Researcher: The target is the polymer-forming cytoskeletal protein from an Actinomycetes bacterium.

Target sequence: MLLKKTPEIKGSKTITVIAEGVTVEGKINSPGITRIDGIVKGEIISDIELVIGKEGKVNATVQTKNVIVAGSFNGEMNATGEVEISSTGKFIGILTQKDALLTIVKGGLFKGESIISQSGTTPGTSSSMQTPKEKK

Starting minibinder: GRWRIDREFYERNNIDISEPEGNPIYADGDKLDLEIFFRRNGKLYRFELKIDGDEEEVSIEQLN

Modelled complex:
Amino acid sequence: MLLKKTPEIKGSKTITVIAEGVTVEGKINSPGITRIDGIVKGEIISDIELVIGKEGKVNATVQTKNVIVAGSFNGEMNATGEVEISSTGKFIGILTQKDALLTIVKGGLFKGESIISQSGTTPGTSSSMQTPKEKK
Amino acid sequence: GRWRIDREFYERNNIDISEPEGNPIYADGDKLDLEIFFRRNGKLYRFELKIDGDEEEVSIEQLN
């Protein structure tokens, strides 16, 4: 039996779909991709990507890498990668980004603010404001 | 069309994002109203971009 470097078939990419007509109140925690076409209230962690479909309505705190908003979002979102508000998308709230990549397709609605979270902020950390002794 | 608010946008407009202060954004239809508050050399600035259809206004104002 020749075992070659065949493509790994047992990919571990998790895909979660909240279908239209489904309502979730609570927490979704996915290591992969999440698509929301229904209603979600609460908290979403989707490590790779979150897609809010055109029919999706999300009122939540979100942590993800990439996100596409084609439906409705209200809340706070932390996205470390790319963020797109499509022409049908509606975003109301606060967006915190790491790489400062936001695309708004004309027609999309954005009401709120973005905050860019930078690693390695100014090196002149003031001792008077002290961050604590970071260890112990 | 689309609007891209990315690192190239910040660089092209001389906006320093090393000390972020928050960026109010309003986009609806063909309108974009973007304010960016940032610091440079300890001074606080407001960058503003207003787009309304084919009209565009850009300004930078030192606040302190």
């Amino acid at each position: 039996m020749l075992l070659k470097k065949t493509p790994e078939i047992k990919g571990s990419k998790t895909i979660t779909v909240i279908a239209e007509g489904v309502t979730v109140e609570g927490k979704i925690n996915s290591p992969g991709i999440t698509r929301i076409d229904g209603i979600v209230k609460g908290e979403i962690i989707s490590d790779i990507e979150l897609v809010i479909g055109k029919e999706g309505k999300v009122n939540a705190t979100v942590q993800t890498k990439n996100v596409i908003v084609a439906g409705s979002f209200n809340g706070e979102m932390n996205a470390t990668g790319e963020v797109e508000i499509s022409s049908t998308g509606k975003f109301i709230g606060i967006l915190t980004q790491k790489d400062a990549l936001l695309t708004i397709v004309k027609g999309g609605l954005f009401k709120g603010e973005s905050i860019i979270s930078q690693s390695g902020t100014t090196p002149g950390t003031s001792s008077s404001m002290q961050t604590p002794k970071e260890k112990k | 069309g689309r609007w891209r608010i990315d690192r190239e946008f910040y660089e092209r407009n001389n906006i320093d994002i090393s000390e972020p202060e928050g960026n109010p954004i309003y986009a609806d239809g063909d309108k974009l109203d973007l304010e960016i508050f940032f610091r440079r050399n300890g001074k606080l600035y407001r960058f503003e971009l207003k787009i309304d259809g084919d009209e565009e206004e850009v300004s930078i104002e030192q606040l302190n």

Modeller: All structures and binding effects here are computed predictions, and experiments might show something different.

Researcher: What do Arg4Leu, Ile17Thr, Asn23Pro and Tyr26Phe in the binder do to the predicted strength of the complex?

Modeller: They weaken it greatly, leaving no reliable pose. The binder's Asn23 makes a backbone hydrogen bond with the target's Ser114. Proline lacks an amide hydrogen and could disrupt that strand pairing, though the other substitutions may contribute.

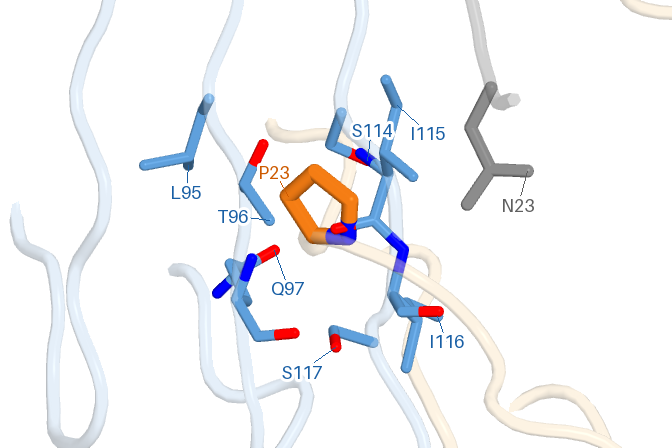
Asn23Pro overlaid on the earlier pose near Ser114 and Ile116, with the old side chain gray, the new one orange and target residues blue. Only one of the repeated predictions is pictured each time, with dashes for its possible hydrogen bonds; the text counts only contacts that most of the models share.

Researcher: If Arg2Asp, Ser18Ala, Ile25Ala and Gly29Asn went in, would the modelled complex be more or less stable?

Modeller: Far less stable, with no dependable placement. Ile25, on the binder's second strand, rests against the target's Phe110, and Arg2 against its Thr103 and Val105. Shortening both could sacrifice packing, but neither is tested alone.

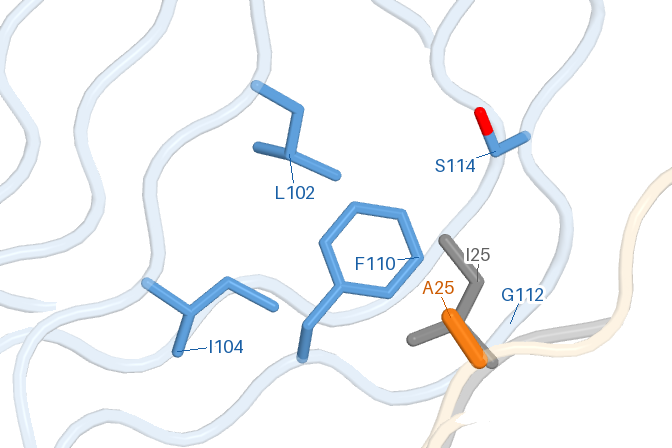
Ile25Ala beside the target's Leu102, Ile104 and Phe110.

Researcher: Would Asp6Trp, Pro24Ser, Ile25Gln and Ala27Val tighten or loosen the predicted grip?

Modeller: Loosen it sharply, and the pose becomes uncertain. Glutamine would bring a polar group to the target's Phe110, while valine might crowd the spot where the binder's Ala27 meets the target's Ile104.

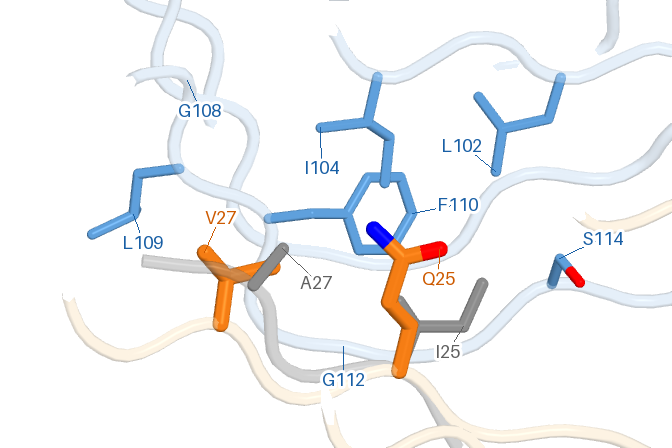
Ile25Gln and Ala27Val overlaid on the earlier pose near the target's Ile104 and Phe110.

Researcher: Is a candidate with Arg2Ser and Arg7Asp predicted to bind more tightly than the current lead?

Modeller: No, far more weakly, without a settled pose. Serine probably cannot replace the long Arg2 side chain lying across the target's Thr103 and Val105. Arg7, in the binder's helix, only grazes the target's Ala100, though reversing its charge could matter too.

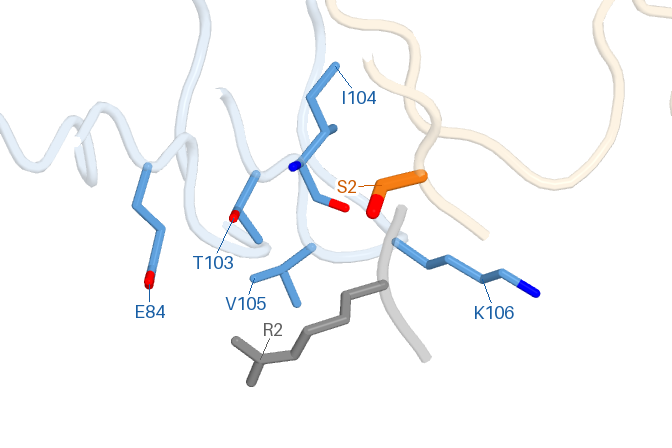
Arg2Ser overlaid on the earlier pose near the target's Glu84, Thr103 and Val105.

Researcher: What do Arg7Thr and Ala27Val do to the strength of the complex?

Modeller: They are predicted to weaken it severely, with no clear docking. The binder's Ala27 pairs its backbone with the target's Phe110, where a branched side chain may not fit. Threonine is also a poorer helix former than arginine, so either could be responsible.

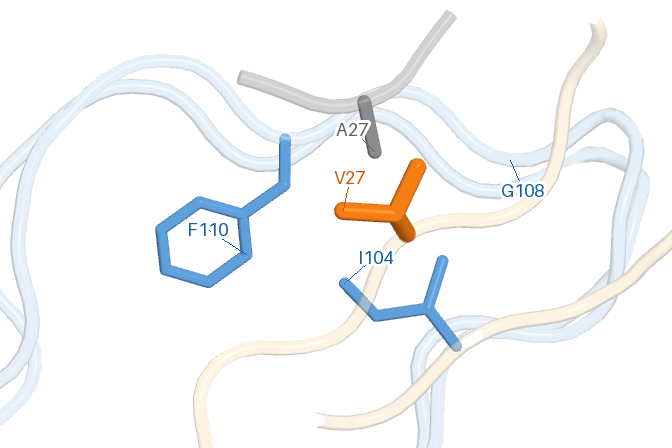
Ala27Val overlaid on the earlier pose near the target's Ile104 and Phe110.

Researcher: With Asp6Met and Tyr26Phe, would the complex be more or less stable?

Modeller: Much less stable in the prediction, with no trustworthy pose. The binder's Asp6 lies against the target's Leu101, and Tyr26 against its Lys111. Both replacements could plausibly pack there, so these contacts don't explain the loss.

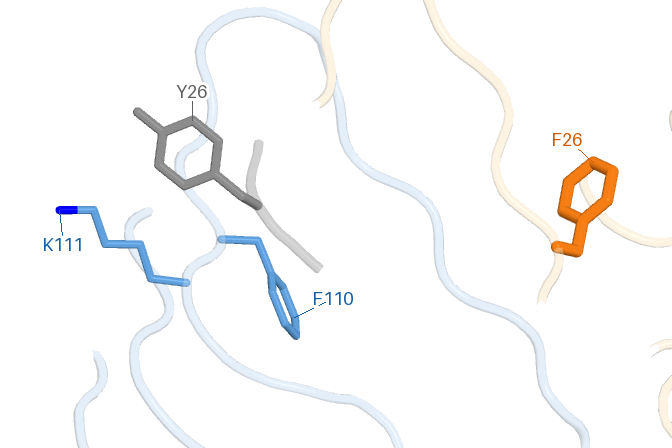
Tyr26Phe overlaid on the earlier pose near the target's Phe110 and Lys111.

Researcher: Would Ile25Phe tighten or loosen the grip?

Modeller: Loosen it drastically, by the prediction, leaving the placement unresolved. The binder's Ile25 touches the target's Phe110 and bonds to its Gly112 backbone. Phenylalanine is hydrophobic too, which suggests that shape matters here.

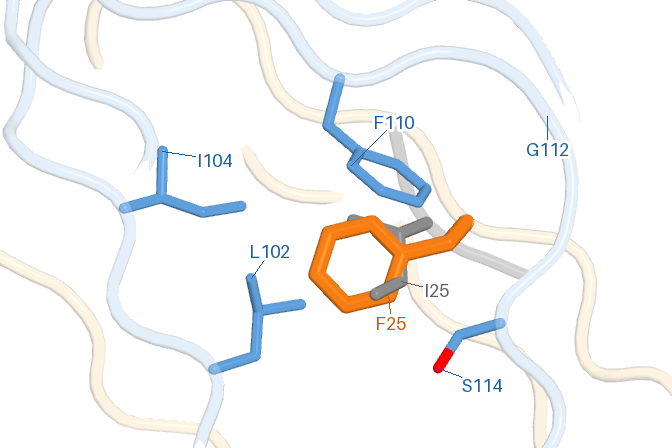
Ile25Phe beside the target's Ile104, Phe110 and Gly112.

Researcher: Does a candidate with Ile17Arg, Asn23Leu, Ile25Val and Tyr26His bind more tightly?

Modeller: No, predicted binding is far weaker and no convincing pose emerges. Arginine puts a charge where the binder's Ile17 meets the target's Ile116, and valine offers less surface to Phe110. Their effects cannot be separated from the rest.

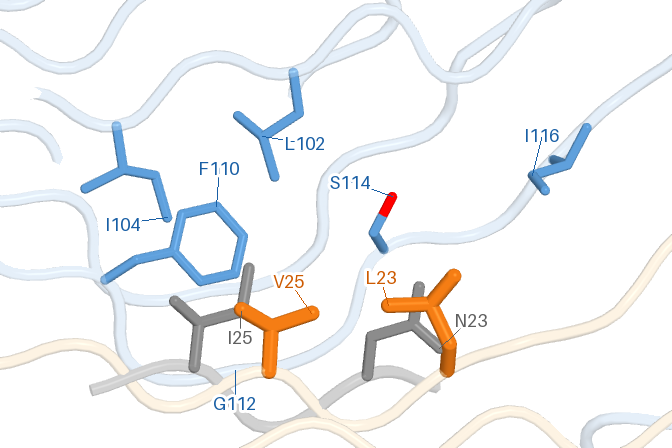
Ile25Val and Asn23Leu near the target's Phe110, Ser114 and Ile116.

Researcher: What does Tyr10Trp do to the computed strength of the complex?

Modeller: It weakens it greatly, and the pose is no longer reliable. Tyr10 reaches from the binder's helix to the target's Ala100 and Ile116. The larger indole may not fit that space.

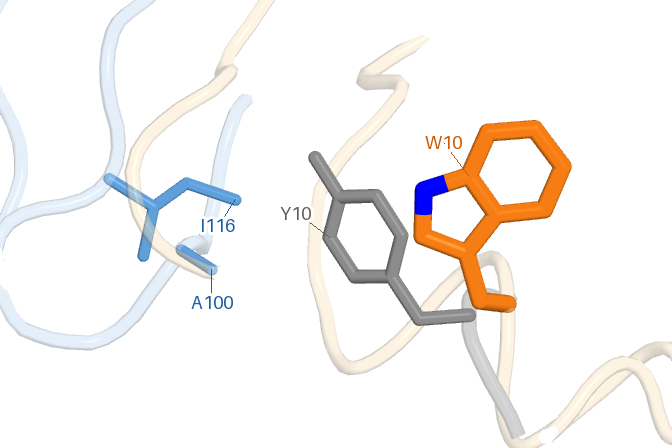
Tyr10Trp overlaid on the earlier pose near the target's Ala100 and Ile116.

Researcher: If Arg7Gly went in, would the complex be more or less stable?

Modeller: Far less stable, as modelled, with no firm placement. The slight contact between the binder's Arg7 and the target's Ala100 hardly explains that. Glycine, like the aspartate and threonine tried earlier, may support the helix less well.

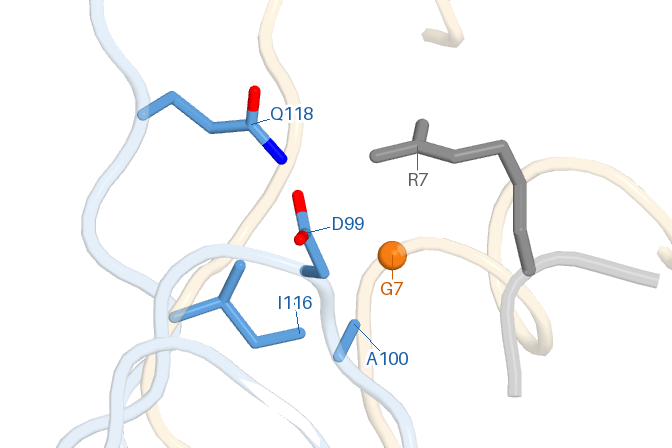
Arg7Gly overlaid on the earlier pose near the target's Asp99 and Ala100.

Researcher: Would Trp3Met and Arg4Ile tighten or loosen the expected grip?

Modeller: Loosen it severely, leaving no credible pose. Trp3, on the binder's first strand, covers the target's Ile104 and Lys106, whereas Arg4 only brushes the target. Losing the broad ring is the likelier cause, though it isn't isolated.

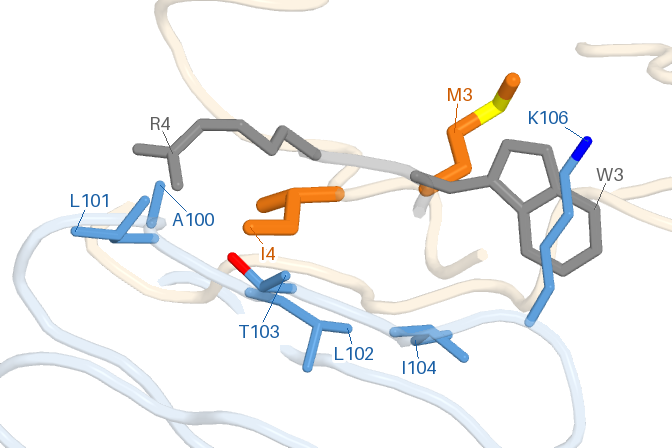
Trp3Met and Arg4Ile overlaid on the earlier pose near the target's Thr103, Ile104 and Lys106.

Researcher: Does the Ile17Tyr candidate bind more tightly than the current lead?

Modeller: Yes, it is predicted to, and it becomes the current lead. In this binder loop, isoleucine meets only the target's Ile116. Tyrosine also reaches Asp99, Ala100 and Gln118 and hydrogen bonds to the Ala100 backbone, so its ring and hydroxyl seem suited to this partly polar patch. The binder's Arg7 gains a salt bridge with Asp99, while Asp6 loses its packing against the target's Leu101.

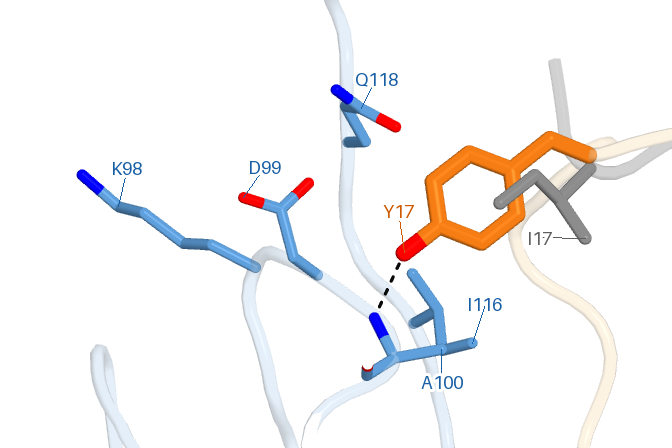
Ile17Tyr near the target's Asp99, Ala100, Ile116 and Gln118, with the old binder overlaid on the new pose.

Researcher: What does Asp6Val do to the strength of the complex?

Modeller: It weakens it sharply in the prediction, with no dependable docking. The binder's Asp6 now only skims the target's Ala100 and Leu101, so contacts give no explanation. Aspartate may instead help start the binder's adjacent helix.

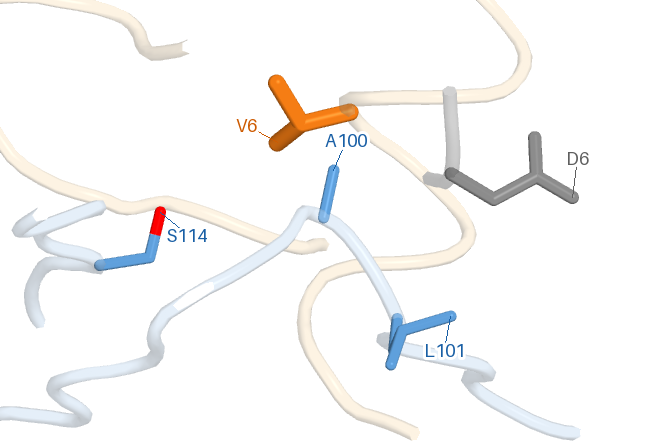
Asp6Val overlaid on the earlier pose near the target's Ala100 and Leu101.

Researcher: With Gly1Asp and Glu21Lys, would the modelled complex be more or less stable?

Modeller: More stable, and both are carried forward. The binder's Asp1 keeps the backbone hydrogen bond with the target's Lys106. Glu21 grazes the target's Ser114 and Ile115, while Lys21 makes no lasting contact. Attraction between Asp1 and Lys106 might help, but no salt bridge appears and the cause remains unclear.

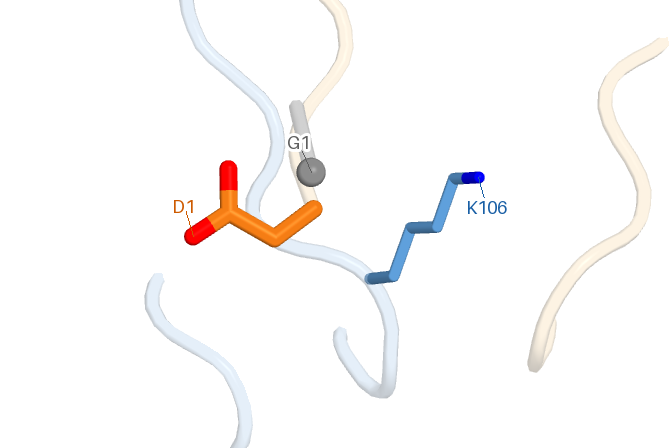
Gly1Asp beside the target's Lys106.

Researcher: Would Asn23Gln tighten or loosen the grip?

Modeller: It is predicted to loosen it. Either residue packs against the target's Ser114 and makes a backbone hydrogen bond with it, so the contacts don't account for the difference.

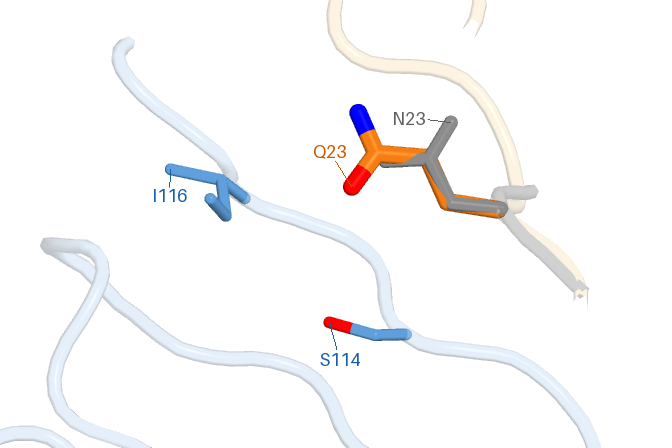
Asn23Gln near the target's Ser114 and Ile116, with the old binder overlaid on the new pose.

Researcher: Does the Lys21Leu candidate bind more tightly?

Modeller: No, predicted binding is essentially unchanged, so the current lead stays. Leucine finds the target's Gln130, and the binder's Pro20 settles against Ser117. Those gains may be offset as the binder's Arg4 loses a hydrogen bond to Thr103 and its Ile25 loses contact with Ser114.

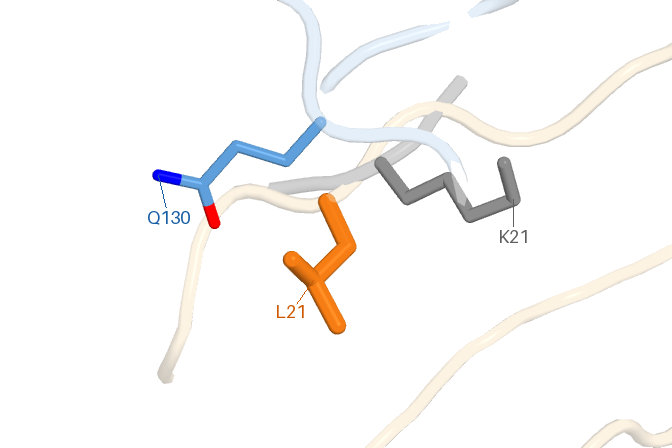
Lys21Leu beside the target's Gln130.

Researcher: What do Lys21Leu, Asn23Gln, Pro24Ile and Ile60Val together do to the predicted strength of the complex?

Modeller: They strengthen it, giving a new current lead. The pose shifts, and the binder's Leu21 now packs against the target's Ile116 and bonds to its backbone, while Gln23 adds a hydrogen bond to Ser114. Arg7 gains packing with the target's Asp99 and Pro20 with Ser117, although the Arg4 bond to Thr103 and the Ile25 contact with Ser114 go again.

Ile24, like proline, only brushes the target, and position 60 has no steady contact either way. Neither Lys21Leu nor Asn23Gln helps alone, so the credit belongs to the set. Replacing proline may let the second strand pair further along the target.

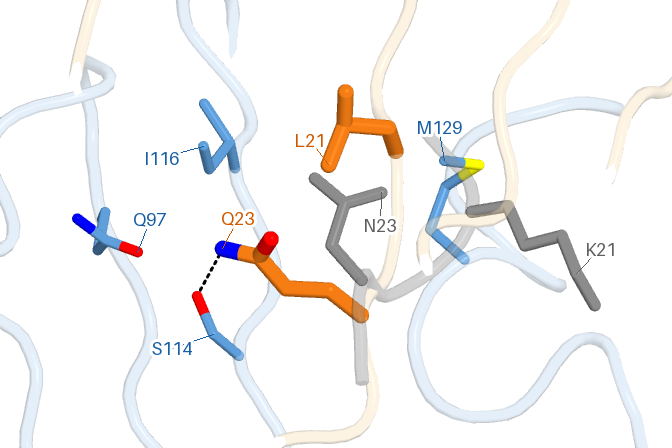
Asn23Gln and Lys21Leu near the target's Ser114 and Ile116.

Researcher: If Ile5Leu, Asp6Pro, Tyr17Pro and Ile24Arg went in, would the complex be more or less stable?

Modeller: Far less stable, as computed. The pose moves, and the binder's position 5 switches its backbone bond from the target's Leu102 to Ile104, suggesting a slipped strand, with Pro6 now against Leu102. Pro17 contacts the target's Ala100 and Leu101 but lacks tyrosine's hydrogen bond to Asp99. The binder's Arg7 also loses its hold on Asp99 and Ala100. No single substitution can be blamed.

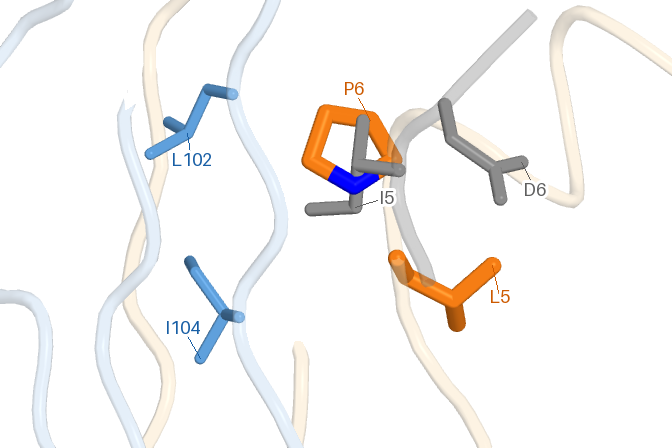
Ile5Leu and Asp6Pro near the target's Leu102 and Ile104, with the old binder overlaid on the new pose.

Researcher: Which design comes out best overall?

Modeller: The one carrying Gly1Asp, Ile17Tyr, Glu21Leu, Asn23Gln, Pro24Ile and Ile60Val relative to the start. It is predicted to bind far better, with a confidently modelled interface.

Final sequence: DRWRIDREFYERNNIDYSEPLGQIIYADGDKLDLEIFFRRNGKLYRFELKIDGDEEEVSVEQLN

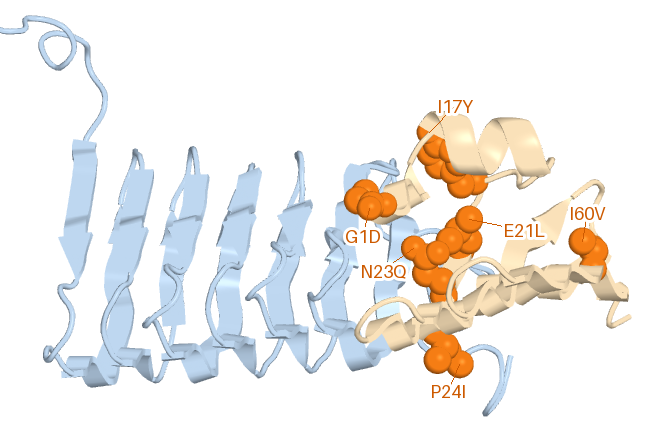
The final complex, with the target pale blue, the binder pale orange and side chains that differ from the start as orange spheres.

Researcher: What does this target want from a binder?

Modeller: The predictions favor two strands pairing with its backbone. Binder positions 1, 3 and 5 bond to the target's Lys106, Ile104 and Leu102, and positions 21, 23, 25 and 27 to its Ile116, Ser114, Gly112 and Phe110.

Close-fitting hydrophobic side chains appear to support that pairing: broad Trp3, branched Ile5 and Ile25, and small Ala27. The binder's Tyr10 and Tyr17 cover the target's Ala100 region, with Tyr17 also offering a hydrogen bond, while Arg2 and Arg7 form salt bridges with the target's Glu84 and Asp99. Leu21 and Gln23 are favored only in combination with Ile24 and Val60.

The predictions argue against larger rings at binder positions 10 and 25, glycine at 7 and valine at 6, even though the last two positions scarcely touch the target when substituted. Less certainly, they disfavor introducing proline into the pairing strands.